# Fitting a helical minibinder to Apolipoprotein D

A binding site made largely of loops rich in phenylalanine and leucine poses a chemical problem. Its oily side chains offer plenty of surface to bury, but they are bulky and irregularly arranged, and a binder has to match their shape while keeping its own fold. The target here, Apolipoprotein D from Endopterygota, presented such a site to a minibinder of 71 residues and four helices.

Target sequence: MPGSCPDMKALDNFDATRYTGRWYEAEKYFFLFEFGGKCVTADYTLRENGVVGVVNKQINVLSGTETEIKGQATQVSRSDEAKLAVSFPSLPVNVEAPYWVIDTDYDSYAVVWSLNAWILTRERNPPVEVMEKAYSVLDKNHISRAYLIRTNQRDCTETS

Starting binder: DEKEHQLRLQKILIENNPEIMRELKENGDLEKILKRVDREIKKAEKEGSKKLTKYIKSMRELFVEYYDAMN

Here is the predicted structure of the unmutated complex.
Amino acid sequence: MPGSCPDMKALDNFDATRYTGRWYEAEKYFFLFEFGGKCVTADYTLRENGVVGVVNKQINVLSGTETEIKGQATQVSRSDEAKLAVSFPSLPVNVEAPYWVIDTDYDSYAVVWSLNAWILTRERNPPVEVMEKAYSVLDKNHISRAYLIRTNQRDCTETS
Amino acid sequence: DEKEHQLRLQKILIENNPEIMRELKENGDLEKILKRVDREIKKAEKEGSKKLTKYIKSMRELFVEYYDAMN
């Protein structure tokens, strides 16, 4: 099927060092297996050879516990293009998923395509103008906003 | 078209991860997931988000079909 969105382009001149650190999941397409998580975060670290360490955390609203999954992402194209493959070796099925950073300003938002659309932000509850920038990136890339749901980022005393 | 792509991807992920579905059933978490899904459907309907409503309903149907097939 040719439905892989040929008009969508990953960011050029991608600076993985600036992309590291903590991102908060602001919105994403509804996805069954992540359903029920609140206070979702992704922490990225840059390792040698351009490998990106991934730590995803959430509070599972079904069990009420904080959960964590670790993975890694590696470049699948030229190093200055934001196209990576993400895998989680701890899972029984080692399936790689594409991870394309469509656009980011590194300091407030990132729009990511990884099997679906994601909006990541540097603040848990970003100003509306940050979200408007992210939405305009979706529009410019012909990615529908219609399937986005908001991630619950309220009452996130994750350290408690 | 984009909805259908996402449904196909979700179907593939469900079919390739039967241990997750089994764990959810054994822990009694299936009904909690469906309750949350139904709440998202009601919210999308109240907001007039017709595409999102149809999308989440389709995901619900896929989830239940797979769960029933495991029994």

All structures and binding effects described here were computed, not measured. In each round, a script made one or more mutations in the current lead, meaning the best design so far, and the variant was compared with that lead.

## Helices 1 to 3 and the target's hydrophobic loops

Round 1 combined H5R, L13F, L30F and R36I, and the variant was predicted to bind better. On helix 1, H5 had only grazed the target's N-terminus, whereas R5 lay against target W113. Binder position 13 exchanged target F31 for F33, which binder Q10 also reached. On helix 3, I36 met target L62 where the arginine had met F35 and G36, and binder position 30 had no lasting contact before or after.

A closer match to the hydrophobic surface may have contributed, but no single mutation could be given the credit. All four were carried forward.

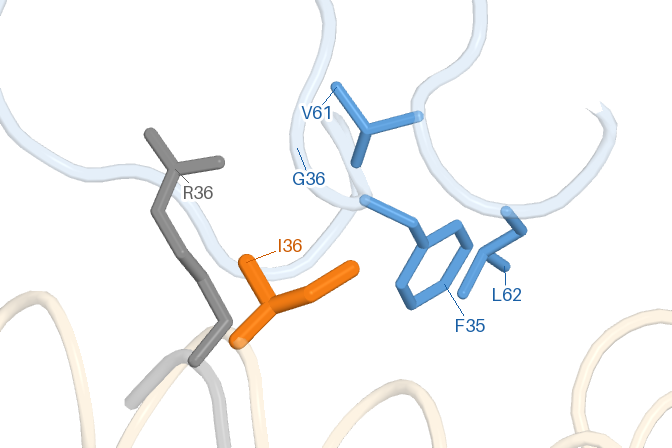
R36I, with the old side chain in gray, the new one in orange, and target F35, G36, V61 and L62 in blue. These views use one predicted model apiece and draw its polar contacts as dashes; the text follows the consensus of the predictions, so the two can differ.

In round 2, I33H on helix 3 left the modelled interaction about as strong as before. Histidine rested on target F35 just as isoleucine had. Elsewhere, binder M59 picked up target L32 while binder Q10 lost target F33. The position apparently tolerated a more polar ring without profiting from it, and the lead kept I33.

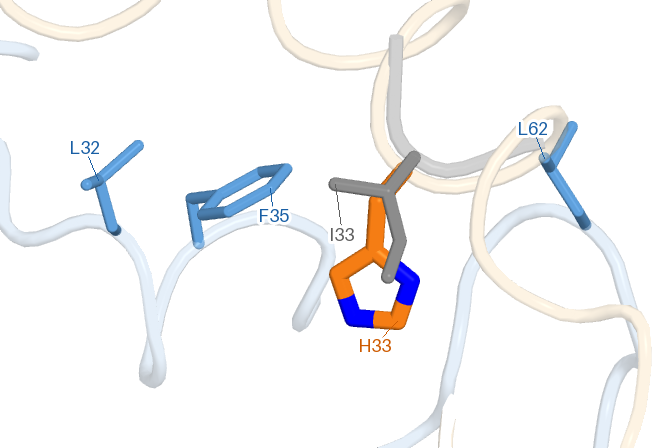
I33H beside target L32, F35 and L62.

Round 3 tried L24F on helix 2, which was computed to be highly unfavorable. L24 had made no consistent contact with the target, yet the variant could not be placed on the site with confidence. Interface contacts did not explain this. One possibility is that the larger ring disturbed packing among the binder's own helices. The mutation was discarded.

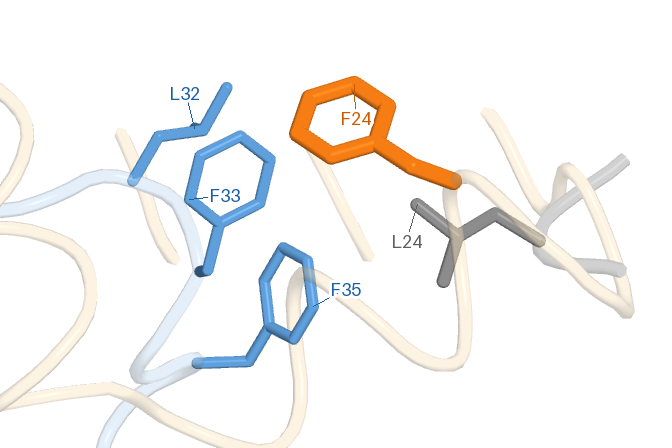
L24F, overlaid on the earlier design's pose, with target L32, F33 and F35.

## Helix 4 and the target surface around A146 and F30

K51R, in round 4, was predicted to be harmless but brought no gain. Lysine and arginine both leaned on target A146. Each carries a positive charge at the end of a long, flexible chain, so they probably offered this small residue much the same surface. The lead retained K51.

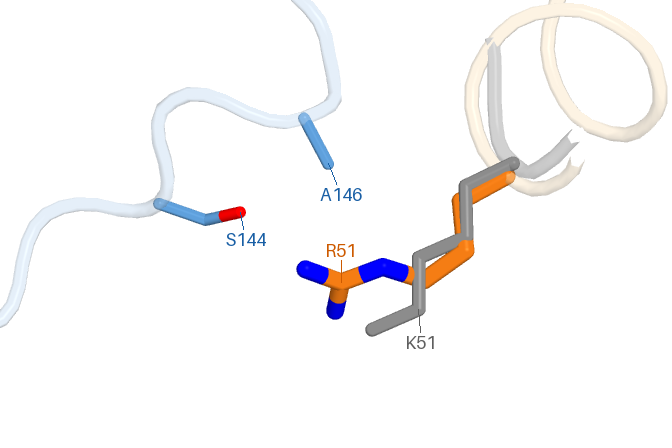
K51R near target S144 and A146.

Round 5 introduced M59Q on helix 4, and the modelled interaction became much stronger. Methionine had simply rested against target F30. Glutamine touched both F30 and L32 of the target and hydrogen-bonded to their backbone. Helix 1 adjusted too: binder R5 gained a hydrogen bond to target N116, and binder Q6 met target F31 while giving up target Y29 and its bond to the L115 backbone. Binder K3 lost target Y147.

Even a loop of oily residues has polar backbone groups, which are costly to bury without partners. A glutamine amide can both donate and accept hydrogen bonds, and that probably made it a better match than methionine. This variant became the current lead.

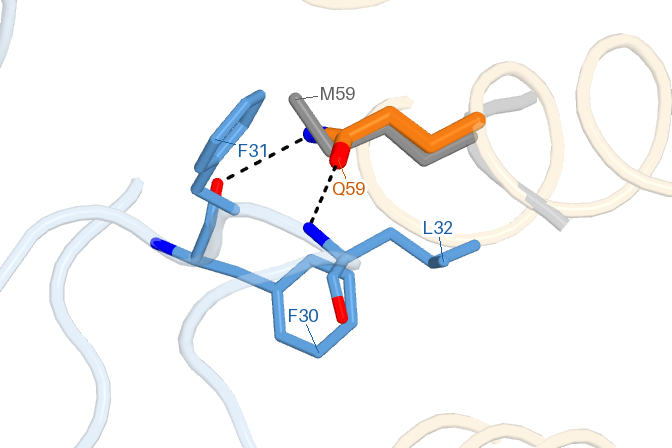
M59Q with target F30, F31 and L32.

With Y55W in round 6, the design was expected to be a far weaker binder. Y55, a turn away from Q59 on helix 4, had lain against target F30 and Y147. The tryptophan variant yielded no reliable binding arrangement, so its contacts could not be read. The larger fused ring may not have fitted the space that tyrosine occupied, and Y55 stayed.

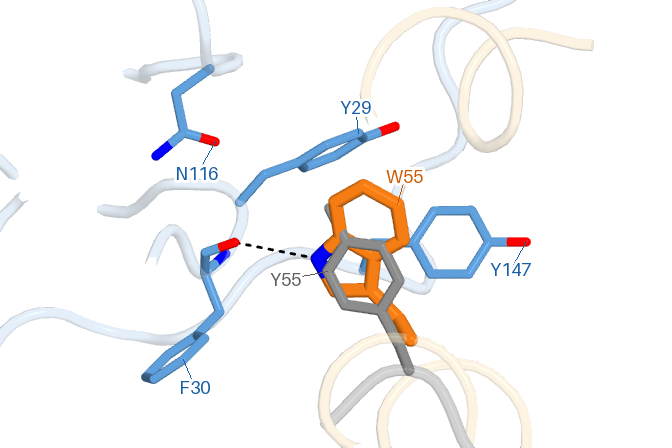
Y55W among target Y29, F30, N116 and Y147.

## Around target F33 and L62

Round 7 made the I20L mutation on helix 2, with little effect on predicted binding. Isoleucine had touched target F33, while leucine had no persistent partner on the target. Binder I33, meanwhile, gained a contact with target L32. Either the lost contact mattered little or the new one offset it. The lead was unchanged.

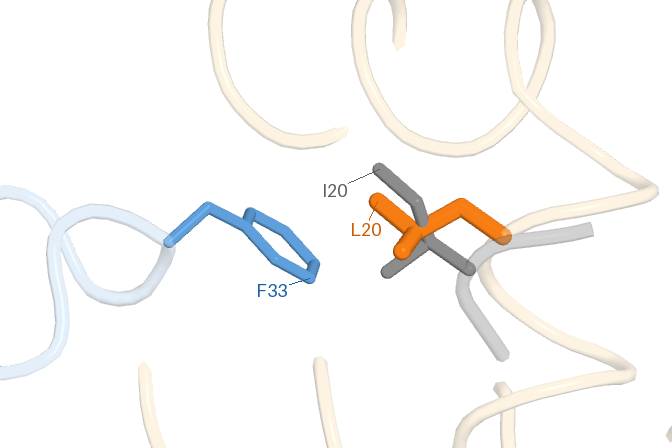
I20L and target F33.

Q10M on helix 1, tested in round 8, was predicted to be helpful. Glutamine had contacted target F31 and F33, and methionine kept both while adding target L32. A flexible, nonpolar side chain plausibly settled more closely among these hydrophobic residues, and M10 joined the lead.

This was the reverse of the exchange made at binder position 59. The likely difference was that Q59 had backbone partners for its amide, whereas Q10 had shown only packing contacts with the target.

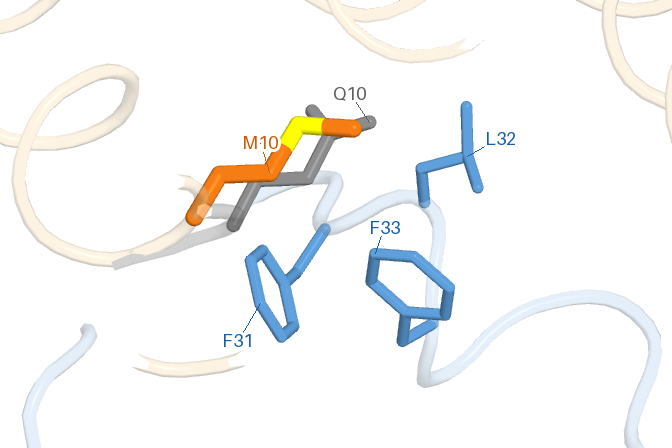
Q10M against target F31, L32 and F33.

Round 9 brought together N17M, I36Y, I56Y and F63V, and the result was predicted to bind much worse. In the lead, N17 in a binder loop had just brushed target V93, and I36 on helix 3 had contacted target F35 and L62. On helix 4, I56 had met target F30, and F63 had covered target L32 and F33.

No trustworthy model of the new complex emerged. The tyrosines may have crowded the interface, or valine may have left a hollow, but the effects could not be separated. None of the four was kept.

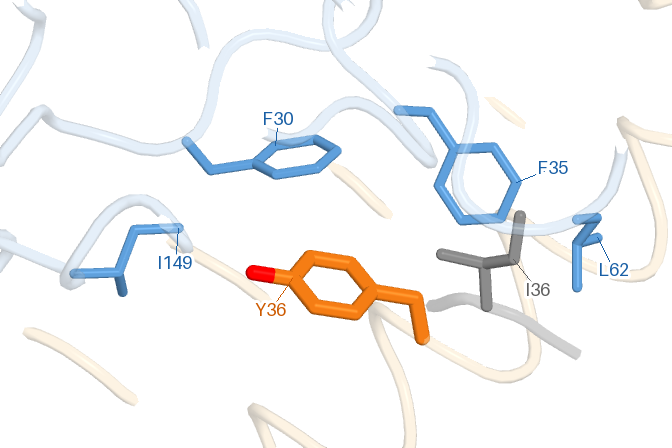
I36Y with target F30, F35, L62 and I149.

In round 10, E31D on helix 3 was computed to be neutral. Neither residue engaged the target in a sustained way, so shortening the side chain while preserving its negative charge presumably left the interface alone. The lead kept E31.

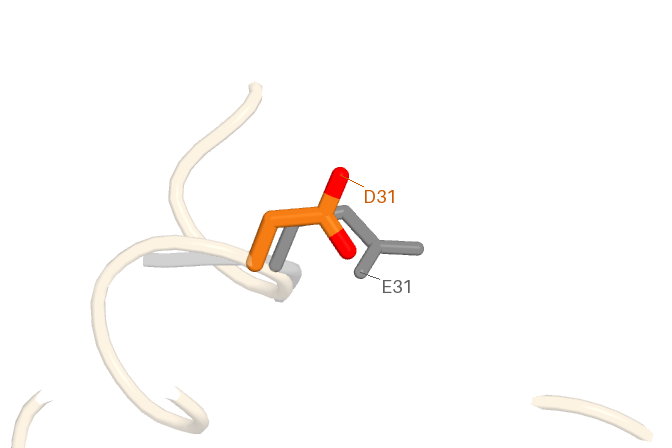
E31D, with no target residue near enough to be shown.

Round 11 changed the same helix with D29L, and the modelled interaction grew much weaker. Aspartate had made no regular target contact, and leucine only skimmed target L62. Farther away, binder Q6 lost its contact with target F31 and its hydrogen bond to target N116, while binder Q59 picked up target F31.

Aspartate near the start of a helix often stabilizes it, so its removal may have altered how the binder presented its other side chains. The mutation was dropped.

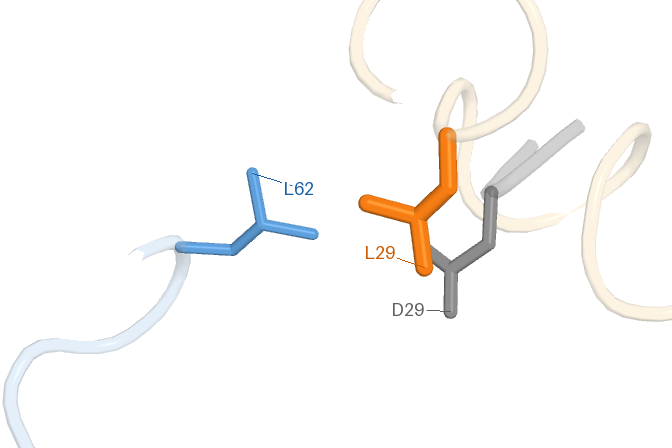
D29L near target L62.

## Helices 1 and 4 across the target's F30 and N116 loops

Round 12 restored the starting residue on helix 4 with Q59M, which was predicted to be very harmful. Methionine touched target F30 and F31, but the hydrogen bonds to the backbone of target F30 and L32 were gone. Binder K3 and Q6 returned to the contacts they had given up in round 5. Binder R5 and Q6 both lost their bonds to target N116, and Q6 also left target F31.

The reversal supported the idea that glutamine at 59 helped seat helix 1 as well as its own helix. Q59 remained in the lead.

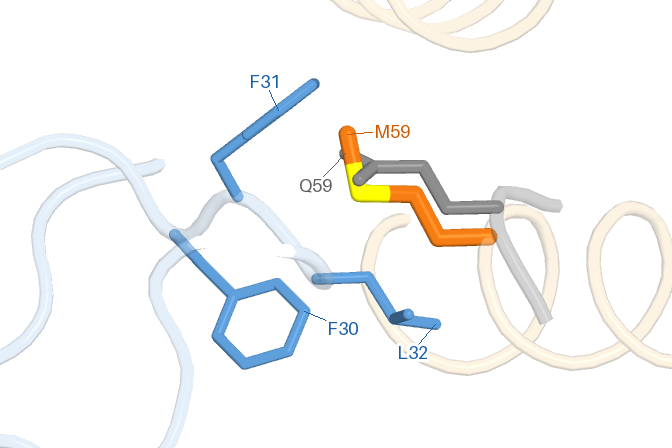
Q59M beside target F30, F31 and L32.

K54E, in round 13, made no appreciable difference to predicted binding. This helix 4 position held no stable contact with the target as either lysine or glutamate, which probably explained why even a charge reversal was tolerated. It was not adopted.

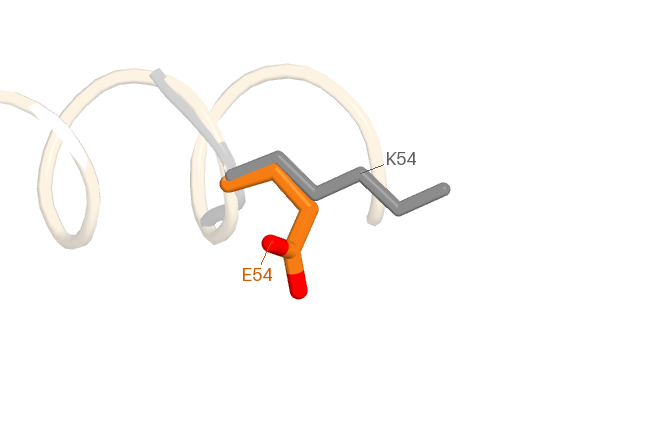
K54E, with no target residue within drawing range.

Round 14 applied E2D, F13M, I14F and F63L, a combination computed to be strongly unfavorable. On helix 1, the shorter D2 lost the contacts that E2 had made with target Y29 and Y147. M13 kept target F31 and F33 and added L115, and F14 stayed on target F33. On helix 4, L63 held target L32 but no longer reached F33.

The binder also shifted on the site. Its E40 met target F30 and its Y55 bonded to that residue's backbone, but R5 lost target W113 along with its hydrogen bonds to the target's L115 backbone and N116. The losses along helix 1 may have outweighed the gains, though no one mutation could be blamed. The lead stayed as it was.

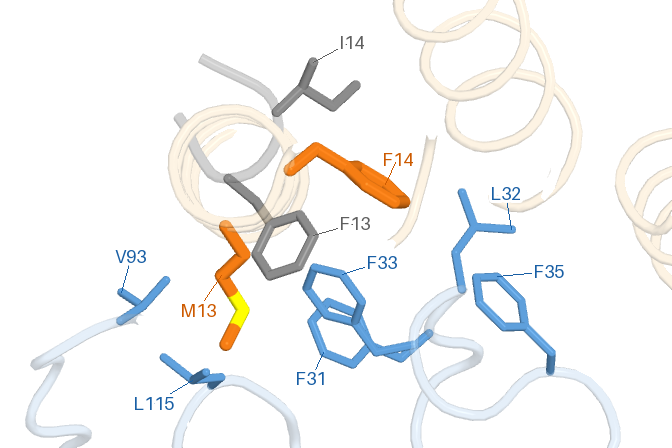
F13M and I14F with target F31, L32, F33, F35, V93 and L115.

Round 15 tested Q59K, and this variant was expected to be a much weaker binder. Lysine still touched target F30 and bonded to its backbone, but it neither contacted nor bonded to target L32. As with methionine, binder R5 and Q6 lost their bonds to target N116, and Q6 moved from target F31 to Y29 and the L115 backbone. Binder E40 gained target F30.

Lysine's side chain can donate hydrogen bonds but cannot accept them, and its charge is costly to bury. The position therefore seemed to call for a neutral amide, and glutamine was retained.

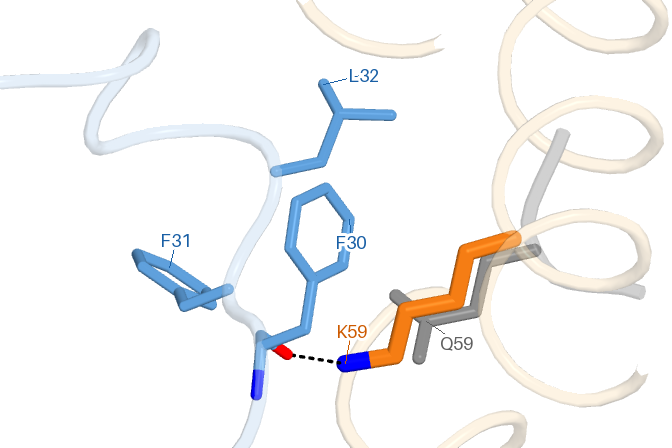
Q59K next to target F30, F31 and L32.

After R5M on helix 1 in round 16, the design was predicted to bind far worse. Methionine preserved the contact with target W113 but could not reproduce arginine's hydrogen bonds to the target's L115 backbone and N116. Binder Q6 also lost target F31, and a new salt bridge between binder E47 and target R150 evidently did not compensate. This suggested that arginine's polar tip mattered beyond simple packing, and the lead kept R5.

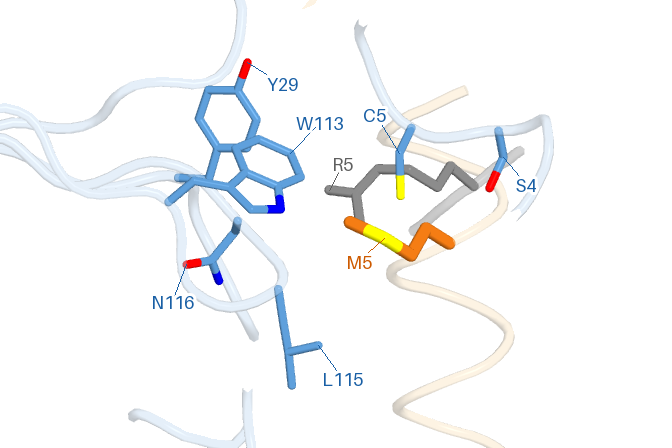
R5M with nearby target residues, including Y29, W113, L115 and N116.

Round 17 combined R5Y, E40Y, I56L and Q59K, which together were predicted to be severely harmful. In the lead, R5 and Q59 had supplied hydrogen bonds to the target's loops, I56 had rested on target F30, and E40 on helix 3 had made only glancing contact with target F30 and I149. The variant had no dependable placement on the target. Q59K had already been unfavorable alone and was a plausible contributor, but the share of each mutation was unknown. The set was rejected.

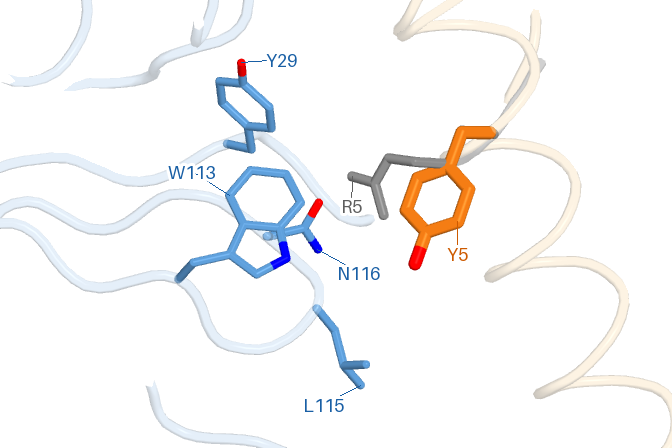
R5Y, superimposed on the earlier design's pose, with target Y29, W113, L115 and N116.

In round 18, I56P made the modelled interaction far weaker. Isoleucine had sat against target F30, and with proline the position of the binder became uncertain. Proline lacks the backbone NH that a helix uses for hydrogen bonding, so it may have distorted helix 4 between Y55 and Q59. I56 was kept.

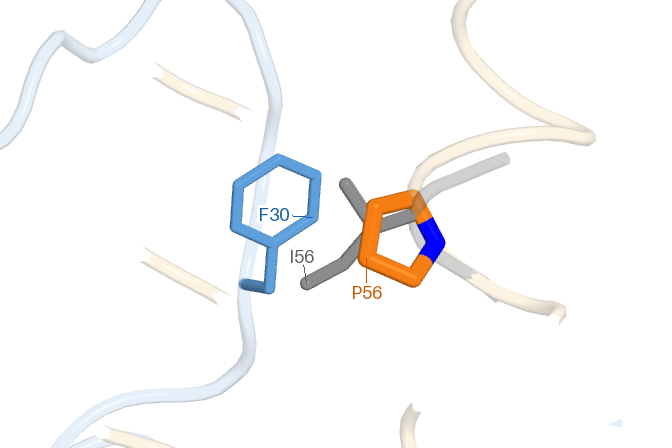
I56P beside target F30.

## The resulting interface

The best design overall was the lead established in round 8, carrying H5R, Q10M, L13F, L30F, R36I and M59Q. It was predicted to bind much better than the starting design, and its interface was modelled with confidence.

Final binder: DEKERQLRLMKIFIENNPEIMRELKENGDFEKILKIVDREIKKAEKEGSKKLTKYIKSQRELFVEYYDAMN

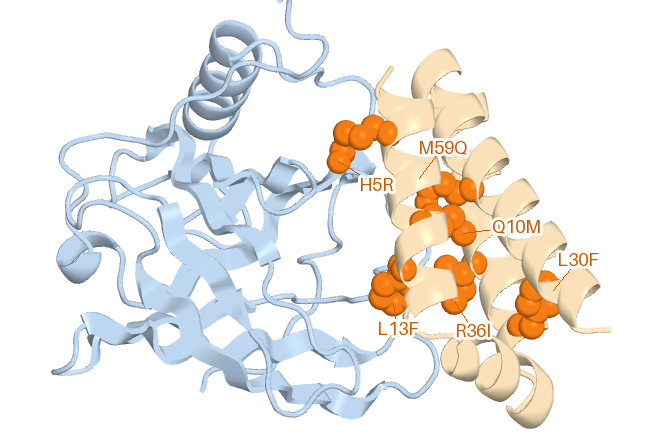
The whole final complex, with the target in pale blue, the binder in pale orange, and side chains that differ from the start as orange spheres.

## What this target wanted from a binder

The predictions favored a hydrophobic face with a few well-placed polar side chains. The clearest preferences were glutamine at binder position 59, bonding to the backbone of target F30 and L32, and arginine at position 5, lying on target W113 and bonding to the L115 backbone and N116. Binder Q6 linked these regions through hydrogen bonds to the target's F30 backbone and N116, although it was never mutated.

Around them, the favored design used nonpolar and aromatic side chains. Methionine was preferred to glutamine at binder position 10, and with F13, I14, M21 and F63 it covered the target stretch from F31 to F33. Binder V37, Y55 and I56 surrounded target F30, binder I36 met target F35 and L62, and binder L52 met target Y147 and I149. Most of these were not tested individually.

The predictions argued against methionine or lysine at binder position 59, methionine at 5, tryptophan at 55 and proline at 56. They also disfavored L24F and D29L, so a lack of target contacts did not make a position safe to change. The approach they supported was to cover the target's oily side chains, give its loop backbone hydrogen-bonding partners, and preserve the helices that hold those groups in place.